# Antibody Fv variants against an acyl carrier protein

The target is acyl carrier protein from Lactobacillales: MTKSEIFNKIKATLVESLDVDPETITESTNIVDDLQADSISIMEFTLALEDEFGIEISDEDAEHILTIGQVSDYISQKIA

The starting Fv, with heavy (HC) and light (LC) chains each numbered sequentially: VH: EVTLKESGPALVKPTQTLTLTCTFSGFTLSTPRQGIGWIRQPPGKALEWLANIYGNDQKYYNPSLKNRLTISKDTSKNQVVLTMTNMDPVDTATYYCARLELALFDVWGQGTMVTVSS VL: DIQMTQSPSSLSASVGDRVTITCLASEDIRYRLAWYQQKPGKAPKLLIYAAVILESGVPSRFSGSGSGTDYTLTISSLQPEDFATYYCQQHRSTPWTFGGGTKVEIK

All structures and binding outcomes described here are computed predictions, and none has been measured in an experiment.

Candidate 1. HC Leu102→Thr changes a CDR-H3 residue that rests against the target's Glu52. Predicted affinity is essentially unchanged, so the starting design remains the running best. The shorter threonine only grazes Glu52, which suggests that close packing between these two residues contributes little.

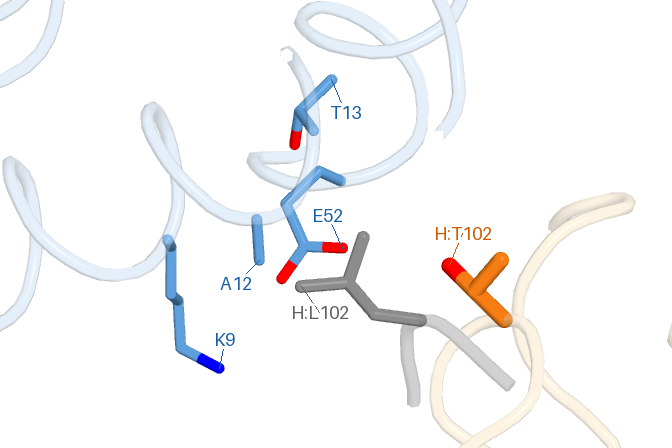
HC Leu102→Thr, with the old side chain in gray, the new one in orange, and target residues Lys9, Ala12, Thr13 and Glu52 in blue. The close-ups each come from a single predicted structure, whose polar contacts are dashed; the discussion ignores those that don't recur across predictions.

Candidate 2. HC Arg33→Ala truncates a CDR-H1 side chain that lies against the target's Ala48 and Asp51. The mutation is computed to be neutral and is not kept. Alanine still touches Asp51 but no longer reaches Ala48. Despite the acidic neighbor, neither the length nor the charge of arginine seems necessary here.

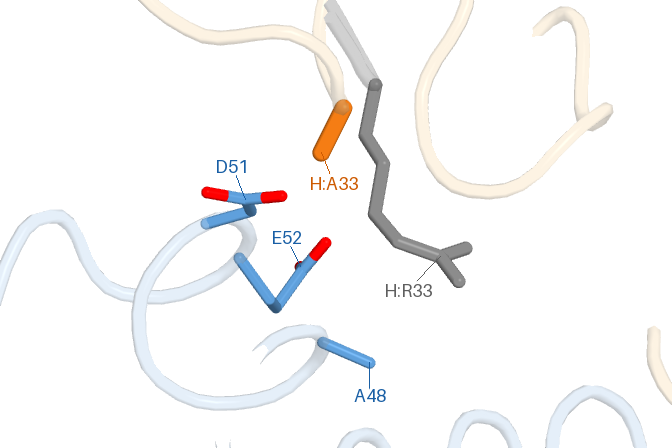
HC Arg33→Ala beside target residues Ala48, Asp51 and Glu52.

Candidate 3. LC Tyr49→Asp replaces a framework residue that covers Ala12 on a target helix. Predicted affinity falls sharply, and tyrosine stays. The variant cannot be placed on the target with confidence, so its contacts are unknown. A likely explanation is that a small carboxylate, costly to strip of water, is a poor substitute for an aromatic ring over a methyl group, especially on an acidic target.

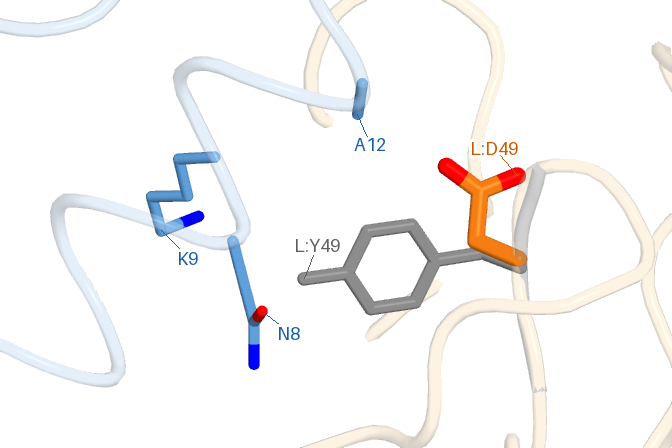
LC Tyr49→Asp, laid onto the pose of the running best, with target residues Asn8, Lys9 and Ala12.

Candidate 4. LC Val52→His alters a CDR-L2 residue in contact with the target's Pro22 and Glu23. This is expected to hurt binding severely, and the running best is unchanged. No reliable binding geometry emerges for the variant. The imidazole ring may simply be too large for the space that valine occupies.

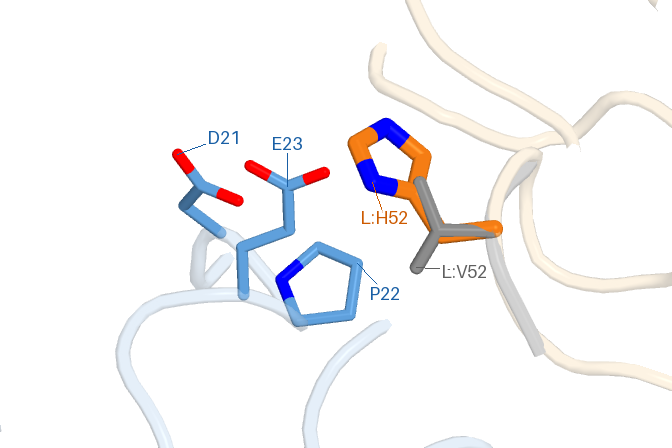
LC Val52→His near target residues Asp21, Pro22 and Glu23.

Candidate 5. LC His91→Lys exchanges a CDR-L3 residue that hydrogen-bonds to the target's Glu16. The mutation is computed to be unfavorable and is set aside. Lysine could in principle pair with glutamate, yet it makes no lasting contact with the target. Histidine probably holds its polar group at a distance and angle that the longer, more flexible chain does not reproduce.

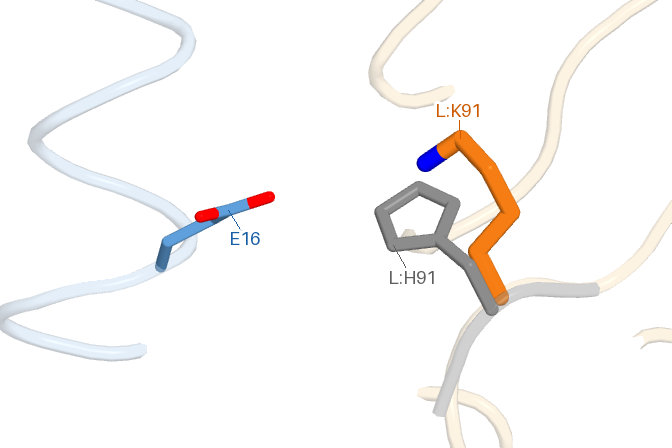
LC His91→Lys with target residue Glu16.

Candidate 6. LC Arg32→Lys changes a CDR-L1 residue that forms salt bridges with the target's Glu16 and Asp19, leans on Glu16, and hydrogen-bonds to the backbone of Val15 and Glu16. Predicted affinity rises, and this candidate becomes the running best. Lysine keeps the Asp19 salt bridge and lies against Val15, giving up the other interactions. Elsewhere, HC Leu102 now meets the target's Thr13, and LC Ala50 meets Val15. The slimmer side chain may let the neighboring loops settle closer to the helix, a gain that would outweigh the lost polar bonds.

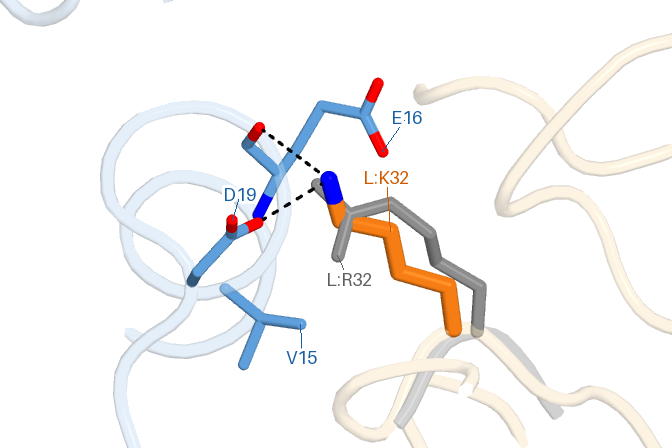
LC Arg32→Lys among target residues Val15, Glu16 and Asp19.

Candidate 7. LC Tyr49→Phe, LC Ile53→Leu and LC Ser56→Lys are made together in and beside CDR-L2. On the target, the tyrosine touches Ala12, the isoleucine spans Asn8, Lys11 and Ala12, and the serine hydrogen-bonds to Glu5. The combination is expected to hurt, and none of it is carried forward. Phenylalanine contacts Asn8 and Ala12, leucine retains the isoleucine's partners, and lysine touches Glu5 without a hydrogen bond. LC Ala50 also loses contact with the target's Ala12 and Val15. The loop may sit less snugly on the helix, but no single mutation can be blamed.

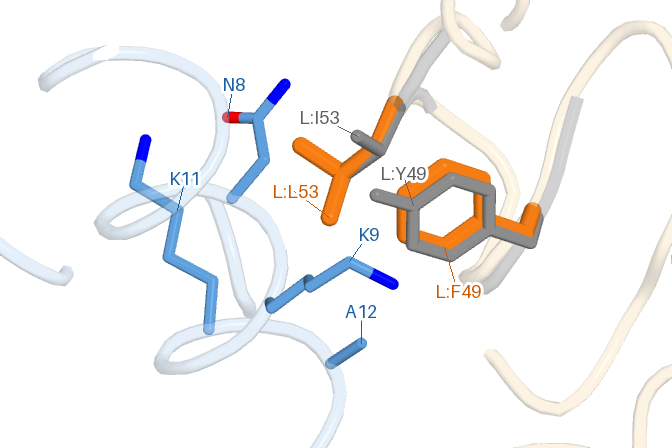
LC Ile53→Leu and LC Tyr49→Phe with target residues Asn8, Lys9, Lys11 and Ala12.

Candidate 8. HC Arg33→Ile is combined with LC Tyr31→His and LC Ile53→Lys. The arginine contacts the target's Ala48 and Asp51, and LC Ile53 contacts Asn8, Lys11 and Ala12. The tyrosine, in CDR-L1, lies along the target's Val20, Asp21 and Pro22 and hydrogen-bonds to Asp21. Together the mutations are computed to be strongly unfavorable, and all are discarded. The modelled complex is too uncertain to show new contacts. Both LC mutations disturb nonpolar packing, a plausible cause, although this candidate cannot separate their effects from that of the HC mutation.

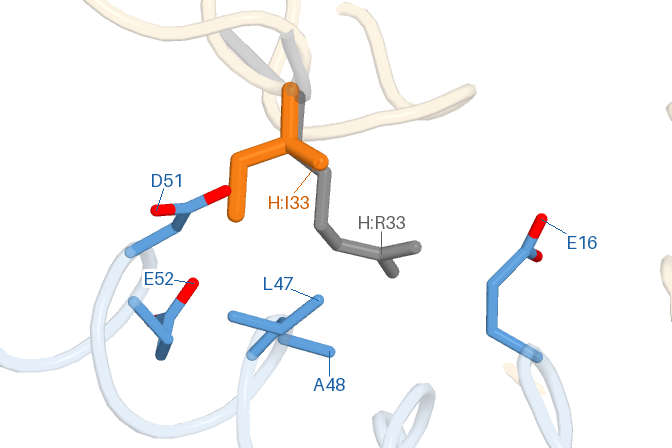
HC Arg33→Ile, superimposed on the pose of the running best, with target residues Glu16, Leu47, Ala48, Asp51 and Glu52.

Candidate 9. LC Tyr31→Leu removes the ring that covers the target's Val20, Asp21 and Pro22 at a position that also hydrogen-bonds to Asp21. There is a large fall in predicted affinity, so tyrosine is retained. The variant finds no well-defined position on the target. Hydrophobicity alone appears insufficient, perhaps because leucine offers neither a flat face nor a hydroxyl.

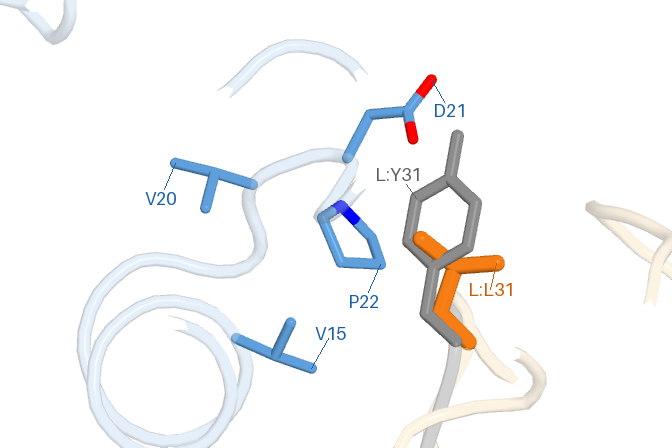
LC Tyr31→Leu, laid onto the pose of the running best, with target residues Val15, Val20, Asp21 and Pro22.

Candidate 10. LC Arg30→Ser shortens a CDR-L1 residue that touches the target's Asp19 and hydrogen-bonds to its backbone. The mutation is expected neither to help nor to hurt, and the running best stands. Serine stays in contact with Asp19 but lacks the hydrogen bond. That bond probably yields little net benefit once the cost of ordering a long side chain is paid.

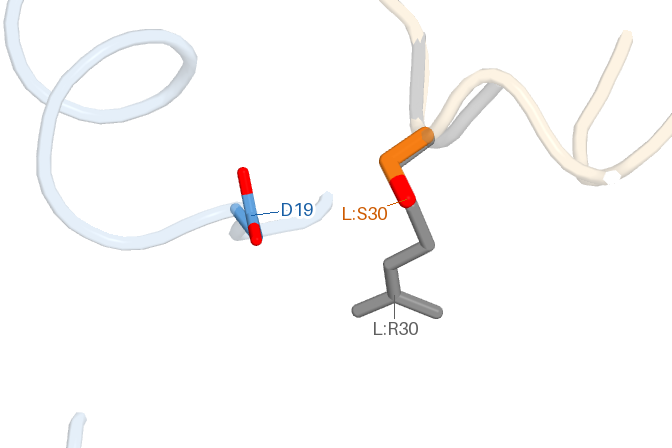
LC Arg30→Ser next to target residue Asp19.

Candidate 11. LC Ile53→Met puts an unbranched side chain where isoleucine meets the target's Asn8, Lys11 and Ala12. Predicted affinity falls steeply, and isoleucine stays. Methionine reaches Asn8 and Lys11 but misses Ala12. LC Ala50 loses Ala12 too, HC Leu102 leaves the target's Thr13, and the hydrogen bond from LC Ser56 to Glu5 breaks. A new contact from HC Pro32 to the target's Asp51 and a salt bridge from HC Glu101 to its Lys9 do not compensate. Such scattered changes suggest that the compact isoleucine helps seat the whole Fv.

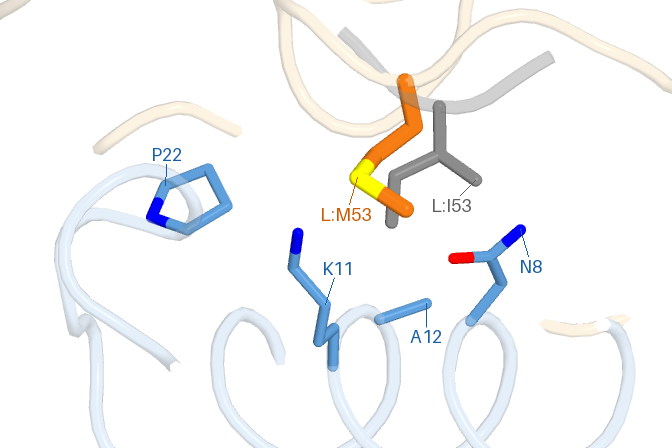
LC Ile53→Met with target residues Asn8, Lys11, Ala12 and Pro22.

Candidate 12. LC Tyr31→Val substitutes a small branched residue for the tyrosine that bonds to the target's Asp21 and extends from Val20 to Pro22. The result is computed to be highly unfavorable, and the mutation is dropped. As with leucine, no dependable arrangement of the complex is found. The two aliphatic replacements together point to a need for the ring, its hydroxyl or both.

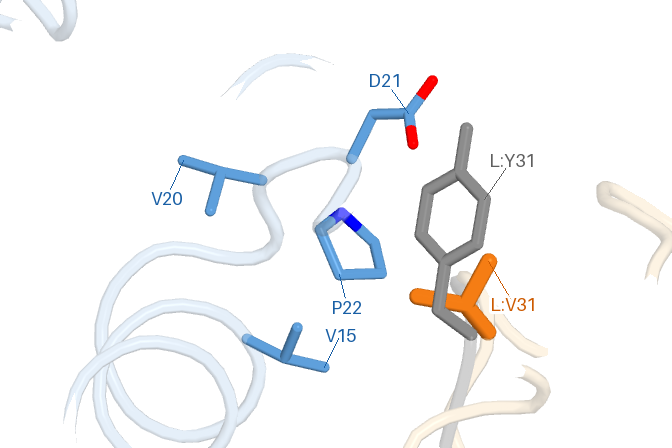
LC Tyr31→Val, superimposed on the pose of the running best, with target residues Val15, Val20, Asp21 and Pro22.

Candidate 13. LC Ser56→Phe places a ring at the CDR-L2 position that hydrogen-bonds to the target's Glu5. Predicted affinity holds about level, and serine is kept. Phenylalanine rests against Glu5 without bonding to it, while LC Ala50 slips off the target's Ala12. Either the new packing offsets these losses or they matter little on their own.

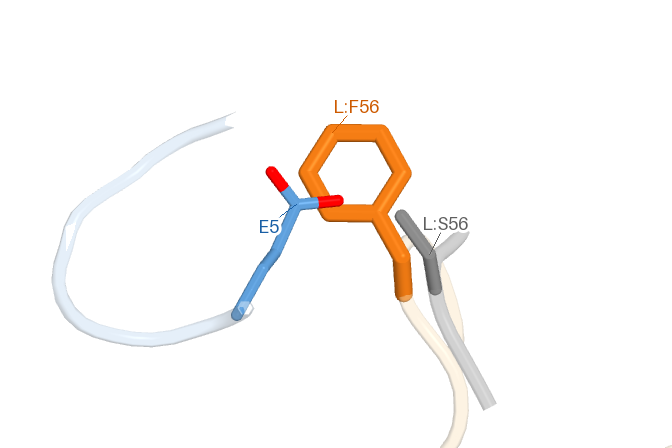
LC Ser56→Phe beside target residue Glu5.

Candidate 14. HC Gln34→Lys changes a CDR-H1 residue that has no persistent contact with the target. The mutation is expected to help, and it joins LC Lys32 in a new running best. HC Lys34 hydrogen-bonds to the backbone of the target's Asp51 and Glu52 and lies against Glu52, while HC Leu102 gains contact with Ala12. The benefit probably comes from giving an idle position hydrogen bonds and a positive charge beside an acidic patch.

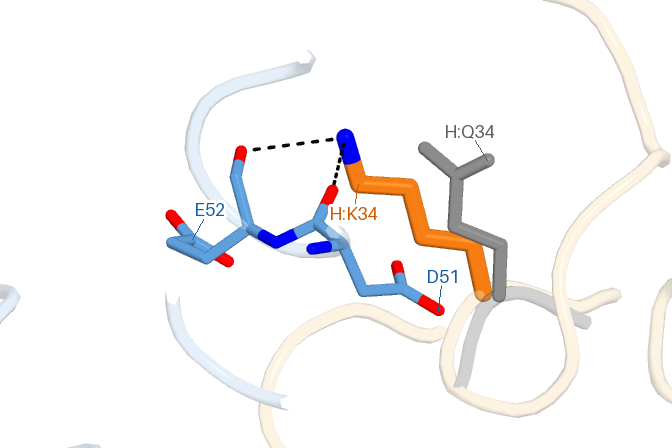
HC Gln34→Lys with target residues Asp51 and Glu52.

Candidate 15. HC Tyr60→Asp in CDR-H2 and HC Leu104→Thr in CDR-H3 accompany LC Val52→Ser. Neither HC residue consistently touches the target, whereas the valine contacts its Pro22 and Glu23. The set is computed to be favorable, and all three mutations enter the running best. The new HC residues also lack steady contacts, and serine touches only Glu23. LC Ile53 now reaches Pro22, and HC Leu102 reaches the target's Lys9. In exchange, HC Arg33 leaves the target's Leu47, and hydrogen bonds are lost from HC Lys34 to the Asp51 backbone and from LC Tyr31 to Asp21. A smaller residue at LC position 52 may ease the fit, in keeping with the histidine result, but the contacts do not clearly explain the gain and no one mutation can be credited.

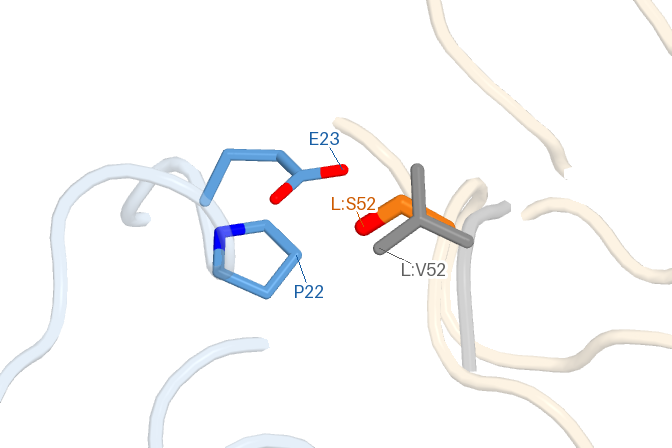
LC Val52→Ser near target residues Pro22 and Glu23.

Candidate 15 is the best design overall, with a confidently modelled interface and a predicted affinity far above that of the start. It carries HC Gln34→Lys, HC Tyr60→Asp, HC Leu104→Thr, LC Arg32→Lys and LC Val52→Ser.

Its sequence is: VH: EVTLKESGPALVKPTQTLTLTCTFSGFTLSTPRKGIGWIRQPPGKALEWLANIYGNDQKDYNPSLKNRLTISKDTSKNQVVLTMTNMDPVDTATYYCARLELATFDVWGQGTMVTVSS VL: DIQMTQSPSSLSASVGDRVTITCLASEDIRYKLAWYQQKPGKAPKLLIYAASILESGVPSRFSGSGSGTDYTLTISSLQPEDFATYYCQQHRSTPWTFGGGTKVEIK

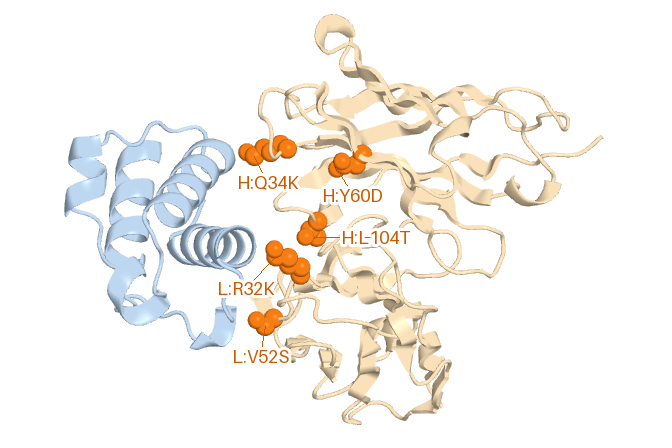
The whole final complex, with the target in pale blue, the Fv in pale orange, and side chains that differ from the start as orange spheres.

Against this target, the predictions favor closely fitted packing from the light chain. They prefer tyrosine at LC 31 over the target's Val20 to Pro22, tyrosine at LC 49 over Ala12, and isoleucine at LC 53 against Asn8, Lys11 and Ala12, with a small residue at LC 52. Around this core they favor well-placed partners for acidic residues: lysine at LC 32 for Asp19, histidine at LC 91 for Glu16, and lysine at HC 34 for the Glu52 backbone. HC 33, HC 102, LC 30 and LC 56 appear more forgiving, since each accepts a quite different side chain with little predicted effect.

The predictions argue against aliphatic replacements at LC 31, an acid at LC 49, a bulky ring at LC 52 and methionine at LC 53. Nor do they reward positive charge everywhere on this acidic surface: lysine is expected to help where it makes a steady contact, as at HC 34, and to hurt at LC 91, where it gives up a hydrogen bond and finds no partner.